The target is a DUF86 domain-containing protein from Sphingomonadales.

Target sequence: MTAPETAILQALDSSAATIAVGVQETLDLLGPPPASPAAFDALDRVQRTAATALLKRIEQQQDILARMFRTALIADGVDIAPMTARDIANRMEKLGVIPDAAGWSALVRLRNRLAHEYPLNPHQQHQRLLDAIAAAPLLDAIHSSLADFLRRQALLPVKG

Starting minibinder sequence: MEKELKKEIKKLKKKLEKKFKGTREFEQIKKLLNIVENSDNYSKDRLKSLISLLKMEKKFVKREGGEFSEEAIELLDVAIEYLKSLL

The predicted pose of the binder on its target:
């Protein structure tokens, strides 16, 4: 019997995998990270488009993983209504899904900067890009760890 | 101190690259190290965030164990010390 949360987790995992492919394609188009605001300003049209896409894809991936955390706890019978985002992160650390709740909090703060702050100058635009590039490998690691955990719980199918 | 730490990061990165170039594990840590090497203009808040991300990466690497993990942890520790020196 498939619970509603299992179907939701399968859809979110598929979306996370698709976004991860997009992140890697975007990083390939961007090439080496620009070493300075001047190098950022010198990016060509394709690289600029890739940079913008990267920022959005990092935001989306963090949001998907956060929803997967909550859905996994609901599937495990946990009442998440009284839980704060910190409570959820602490629970994910306790379950071994993430190794460090403080690291997850840093990713949340990064995501909020990407979503809500308008960069005022090229220096800020360059820093936003560097933040997104730094986040990419950690989001990949968290997604892999979460997917492995969910497979052990029979909430995701084994890879085919 | 800062200059010496940055030089040590490059040395340890080359050492790790010789053994693990092209592996998923090295390529992921390489992305973080490239940002560390370009972080001299980061605000204190961004430096603290990056330190938190490196600490999380260190814990992921520690879970894997083995020769890669031992050398990668040494490198990540120096990178964290470098970032702290910029605070």
């Amino acid at each position: 019997m498939t619970a509603p949360e299992t179907a939701i987790l399968q859809a979110l995992d598929s979306s996370a995998a698709t976004i991860a492919v997009g992140v890697q394609e975007t990083l390939d188009l961007l090439g080496p990270p620009p070493a300075s605001p001047a190098a950022f300003d010198a990016l060509d049209r394709v690289q600029r488009t890739a940079a913008t896409a990267l920022l959005k894809r990092i935001e989306q991936q963090q949001d998907i993983l956060a929803r997967m955390f909550r859905t996994a706890l609901i599937a495990d019978g946990v009442d998440i209504a009284p839980m704060t985002a910190r409570d959820i992160a602490n629970r994910m650390e306790k379950l071994g899904v993430i190794p460090d709740a403080a690291g997850w909090s840093a990713l949340v703060r990064l995501r909020n900067r990407l979503a809500h702050e308008y960069p005022l100058n090229p220096h800020q635009q360059h820093q936003r890009l560097l933040d997104a590039i730094a986040a990419a490998p950690l989001l990949d690691a968290i997604h892999s760890s979460l997917a492995d955990f969910l497979r052990r719980q029979a909430l995701l199918p084994v890879k085919g | 101190m800062e200059k010496e730490l940055k030089k040590e990061i490059k040395k340890l990165k080359k050492k790790l690259e010789k053994k693990f170039k092209g592996t998923r594990e090295f390529e992921q840590i390489k992305k973080l190290l490239n940002i560390v090497e370009n972080s001299d203009n980061y605000s204190k808040d961004r430096l603290k965030s990056l330190i938190s991300l490196l600490k999380m990466e260190k814990k992921f690497v520690k879970r894997e164990g083995g020769e890669f993990s031992e050398e990668a942890i040494e490198l990540l520790d120096v990178a964290i010390e470098y970032l702290k020196s910029l605070l």

Every structure here is computed, and every verdict on binding comes from a prediction of the interface rather than a measurement.

The first candidate makes the substitution Y42F in a binder loop, and it is predicted to be strongly deleterious. Tyrosine rests against target Q127 and L130 and hydrogen-bonds to D131. Phenylalanine, lacking the hydroxyl, keeps only the Q127 contact, and neighboring binder N41 loses its backbone hydrogen bond to Q127. The loop seems less well seated, though that does not prove either bond essential.

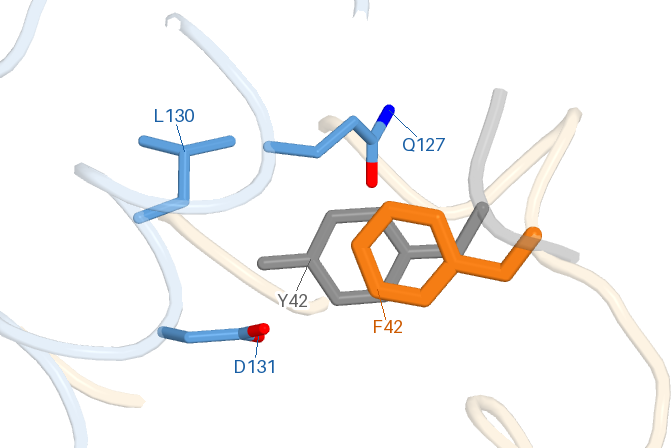
Y42F beside target Q127, L130 and D131, with the old side chain in gray, the new one in orange and target residues in blue. Throughout, dashed lines are the polar contacts of just the one model drawn; only those that persist from model to model count as bonds in the text.

K31S, in the binder's second helix, is computed to be highly unfavorable. Lysine lies against target L27 and P137, while serine only grazes P137. A lysine carries a stretch of hydrocarbon beneath its charge, and serine is probably too short to replace it.

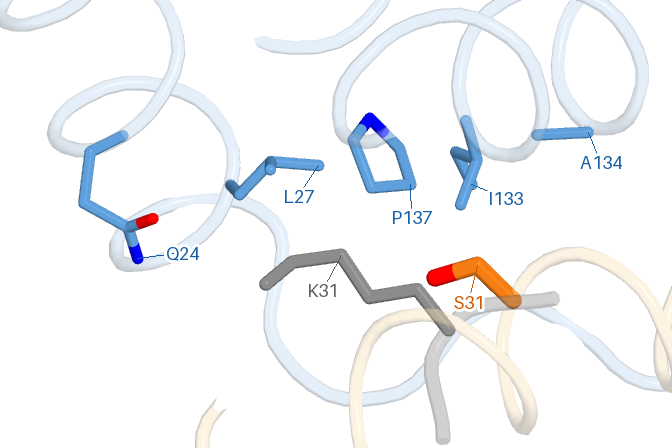
K31S with target L27, I133 and P137.

In the third helix, M56N is predicted to impair binding severely. Methionine nestles among target P99, D100, G103, L107, L138 and I142, a largely nonpolar patch. With asparagine, the binder cannot be placed reliably. The likely trouble is that a short, polar amide neither fills this space nor tolerates burial well.

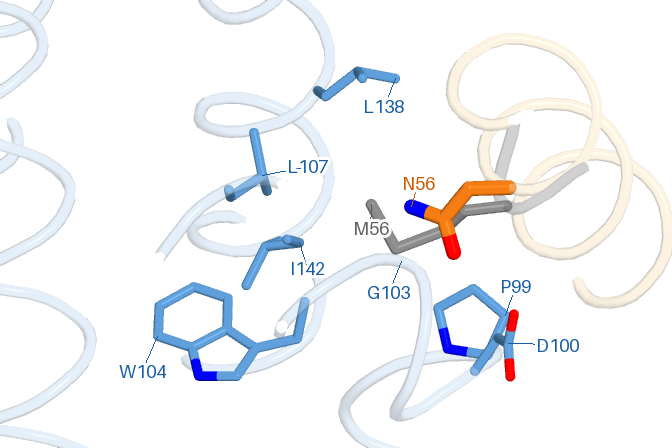
M56N among target P99, G103, L107, L138 and I142.

The pair I35S/F60K, spanning the second and third helices, is computed to be unfavorable. Binder I35 covers target P33, L130, I133 and A134, and binder F60 covers P99, A141 and I142. Neither replacement holds a consistent contact, and the binder adopts a different pose. Lost hydrophobic packing is a plausible cause, but the blame cannot be divided between the two.

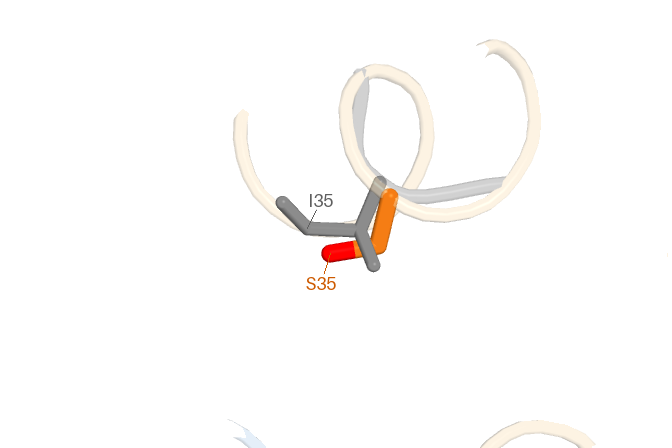
I35S with the old binder laid onto the new pose, and no target residue near enough to draw.

K59F, in the third helix, is predicted to be very deleterious. The lysine touches target P99 and D100 and forms a salt bridge with the latter. Phenylalanine cannot pair with a carboxylate, which may explain the result, although this candidate yields no trustworthy pose to inspect.

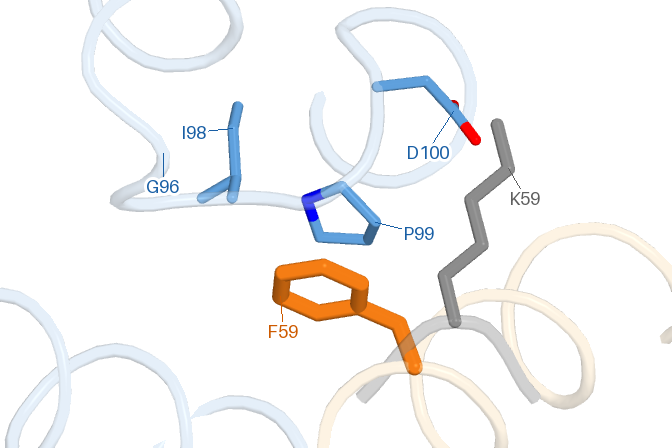
K59F near target G96, I98, P99 and D100.

Also in the third helix, R46K/L53F is predicted to impair binding greatly. Lysine keeps the arginine's hydrogen bond to target Q127 and salt bridge to D131. Phenylalanine keeps the leucine's contacts with target A106, L107 and L138 and adds A134 and A135. Other contacts shift both ways: binder Y42 loses its bond to target D131, for instance, while binder R63 gains one to target S145. These changes do not readily explain so large a drop.

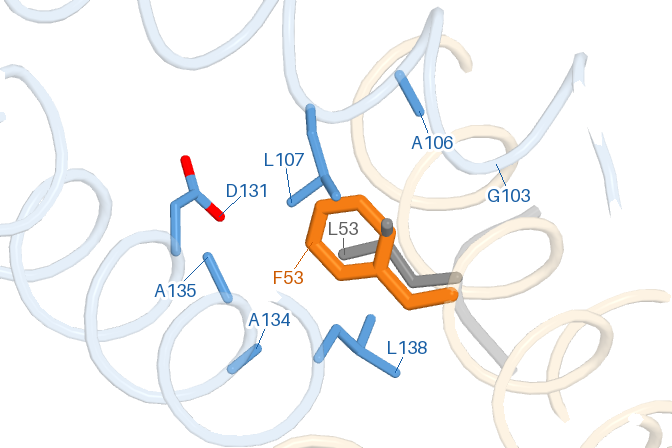
L53F among target A106, L107, A134, A135 and L138.

Y42L/S43E, in the loop between the two helices, is predicted to improve binding and becomes the working design. Leucine gives up the tyrosine's hydrogen bond to target D131 and only brushes Q127 and L130. Glutamate, like the serine before it, hardly reaches the target. Farther away, binder L53 trades target A106 for A134, binder M56 trades target L107 for W104, and binder K31 gains a hydrogen bond to target Q24. The local contacts do not account for the gain, and neither substitution can claim it alone, but the tyrosine's bond is evidently dispensable here.

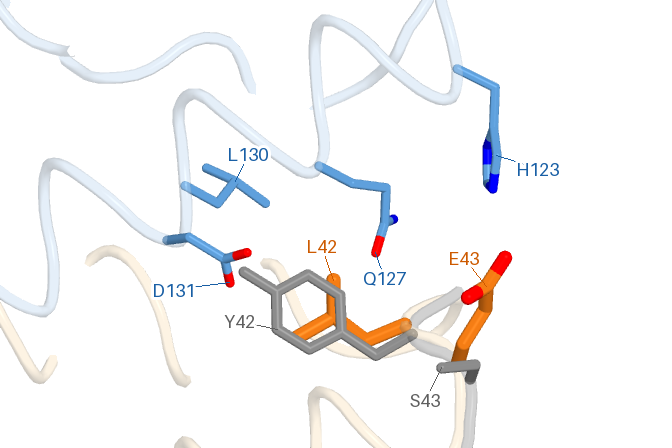
Y42L/S43E alongside target H123, Q127, L130 and D131.

On that background, N38D/R63K is computed to be strongly unfavorable. In the second helix, binder N38 leans on target A35, which aspartate scarcely touches. In the third, binder R63 hydrogen-bonds to the backbone of target G96 and lies against P99, and the shorter lysine does neither. Binder Q28 also loses a hydrogen bond to target D140. Both edges of the interface appear to loosen, and either substitution could be responsible.

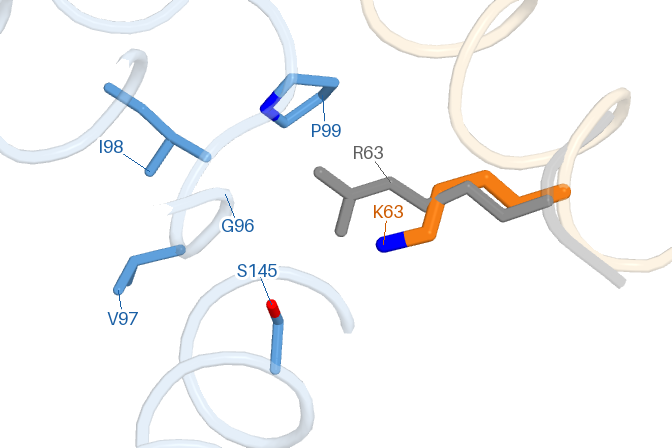
R63K near target G96, P99 and S145.

K31Y is predicted to be deleterious. Tyrosine preserves the lysine's hydrogen bond to target Q24 and its packing against L27 and P137, and even adds I133, so the contacts offer no explanation. Since serine also fares poorly here, lysine's charge or flexibility may matter.

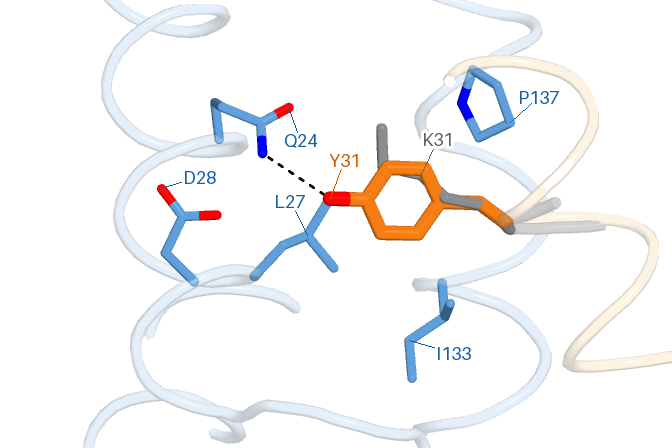
K31Y with target Q24, L27, D28, I133 and P137.

E57K, a charge reversal in the third helix, is computed to be favorable and joins the working design. Glutamate only skims target L138, whereas lysine settles against it. Binder R24 also gains a salt bridge to target D140, although binder K31 lets go of target Q24 and P137, and binder F60 of target L138. Lysine's longer hydrocarbon stem may suit the leucine better, and its charge may complement a target helix bearing D131 and D140.

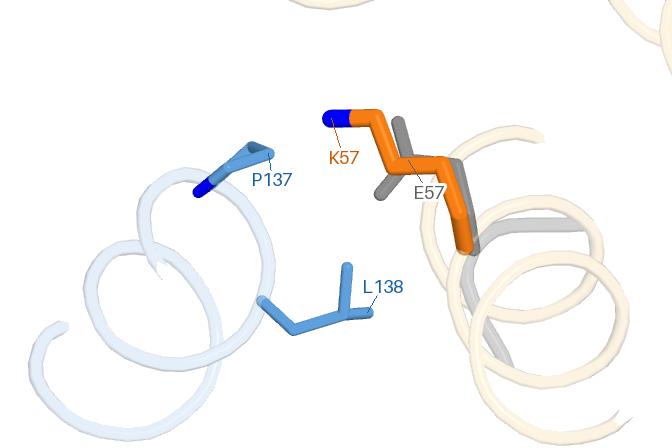
E57K next to target P137 and L138.

The loop substitution N41Q is predicted to be neutral and is not kept. Asparagine makes only glancing contact with target H123 and Q127. With glutamine, a backbone hydrogen bond to Q127 appears, but it seems to add little, perhaps because water is an equally good partner at the rim of an interface.

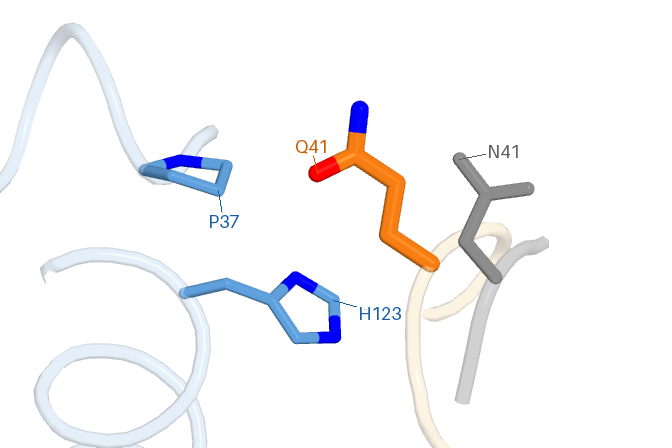
N41Q near target P37 and H123.

E27K, in the second helix, leaves predicted binding essentially unchanged, so the working design stays as it is. Neither side chain has a lasting contact with the target. Extra positive charge is apparently not enough by itself.

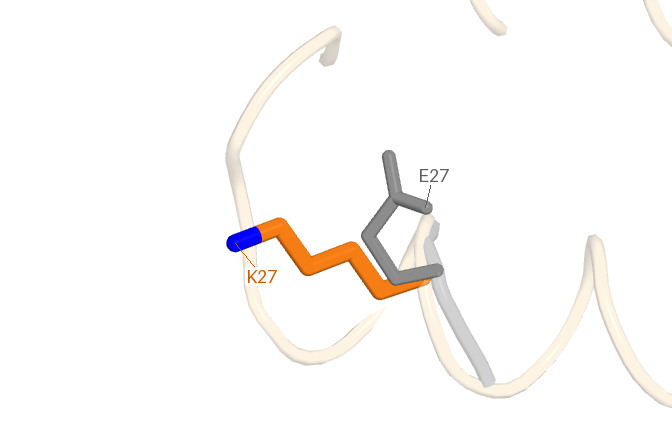
E27K, with no target residue close enough to be shown.

Together, N41Q/R46Q are predicted to impair binding. Binder Q41 barely reaches the target. Binder Q46 hydrogen-bonds to target Q127 and D131 and removes a positive charge from the vicinity of target R113, but it forfeits the salt bridge to D131. Because N41Q alone is neutral, R46Q is the likely cause, which suggests that the salt bridge outweighs the nearby repulsion.

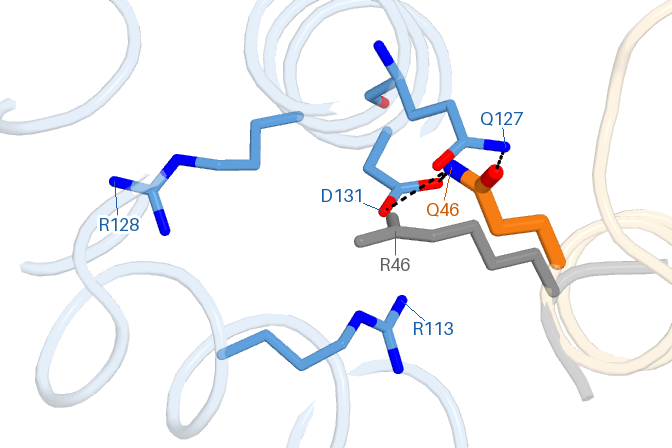
R46Q among target R113, Q127, R128 and D131.

K31P/L53R is computed to be very unfavorable. In the working design, binder K31 hydrogen-bonds to the backbone of target G31 and touches P33, while binder L53 sits against target L107, A134 and L138. The candidate has no dependable pose. Proline can disrupt a helix, and arginine would bring a charge into a nonpolar patch, so either could do the damage.

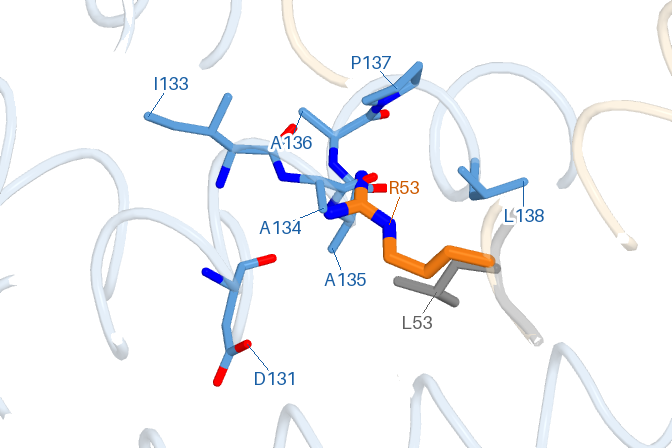
L53R laid onto the earlier design's pose, near target D131, A134, A135 and L138.

For F60L, the predicted effect is deleterious. Phenylalanine spans target P99, A141 and I142, and leucine keeps P99 and A141 but falls short of I142. Hydrophobic character alone seems insufficient here, and the ring's reach probably counts too.

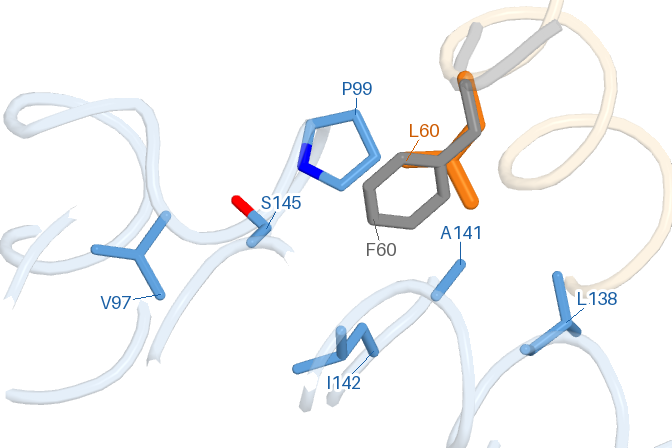
F60L facing target P99, A141 and I142.

K59R is predicted to be neutral and is not carried forward. Arginine retains the salt bridge to target D100 and the contact with P99, adding packing against D100 and a hydrogen bond to the P99 backbone. Set beside K59F, this suggests that the positive charge is what matters and that either basic residue can supply it.

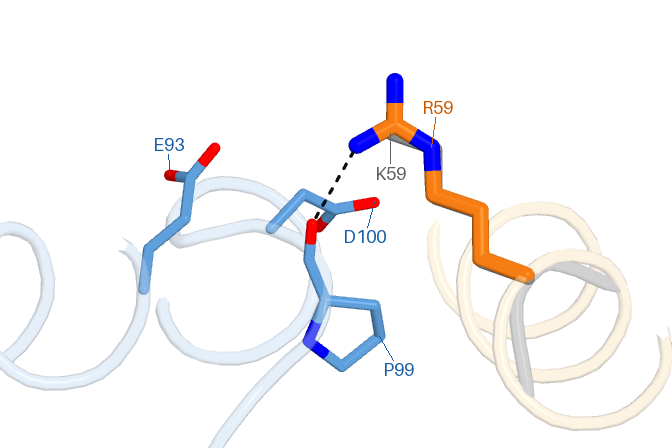
K59R beside target E93, P99 and D100.

The combination R46Q/L53F is computed to be unfavorable. Glutamine again hydrogen-bonds to target Q127 and D131 without the salt bridge. Phenylalanine adds target A106 and A135 to the leucine's contacts, and binder F60 picks up target S145. The wider packing apparently fails to offset the lost charge pair, though L53F is never tried alone and its own effect remains uncertain.

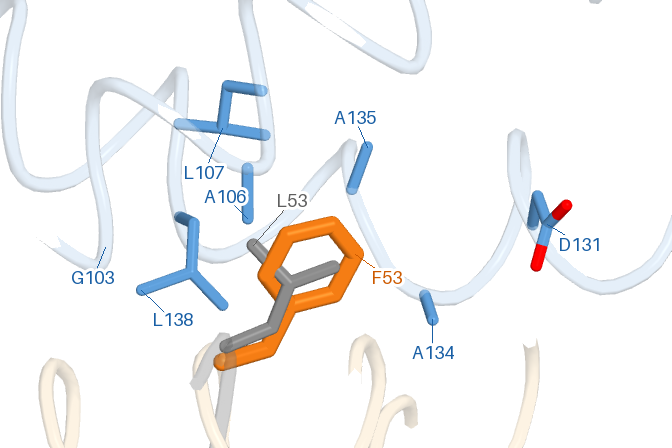
L53F with target A106, L107, A134, A135 and L138.

The best design overall carries Y42L/S43E/E57K and is predicted to bind far better than the starting minibinder.

Final sequence: MEKELKKEIKKLKKKLEKKFKGTREFEQIKKLLNIVENSDNLEKDRLKSLISLLKMKKKFVKREGGEFSEEAIELLDVAIEYLKSLL

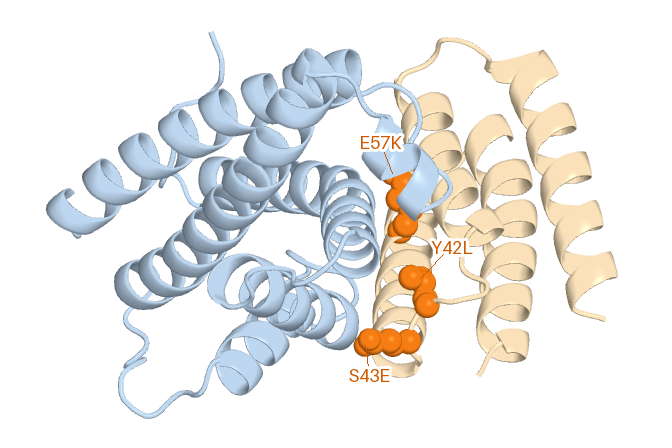
The whole final complex, with the target in pale blue, the binder in pale orange and the side chains that differ from the start as orange spheres.

Against this target, the predictions favor a hydrophobic center presented by the binder's second and third helices. Binder M56 supplies a long nonpolar side chain for the patch around target G103, L138 and I142, and binder F60 a ring large enough to span target P99, A141 and I142. Binder I35 and L53 extend that surface toward target L130 and A134, although the evidence for them comes only from paired substitutions.

Around the center, the predictions favor well-placed positive side chains on the binder: arginine at 46 for target D131, lysine or arginine at 59 for target D100, lysine at 57 against target L138, and lysine at 31. Binder N38 and R63 are best retained, since changing them together is computed to be costly. In the loop, L42 with E43 is preferred and F42 is not, while the changes tried at 27 and 41 make little difference.

What the predictions discourage is shrinking the central side chains or making them polar, and removing the charges that face target D100 and D131. They also caution against judging by contacts alone, since several candidates touch more of the target with no gain in predicted binding.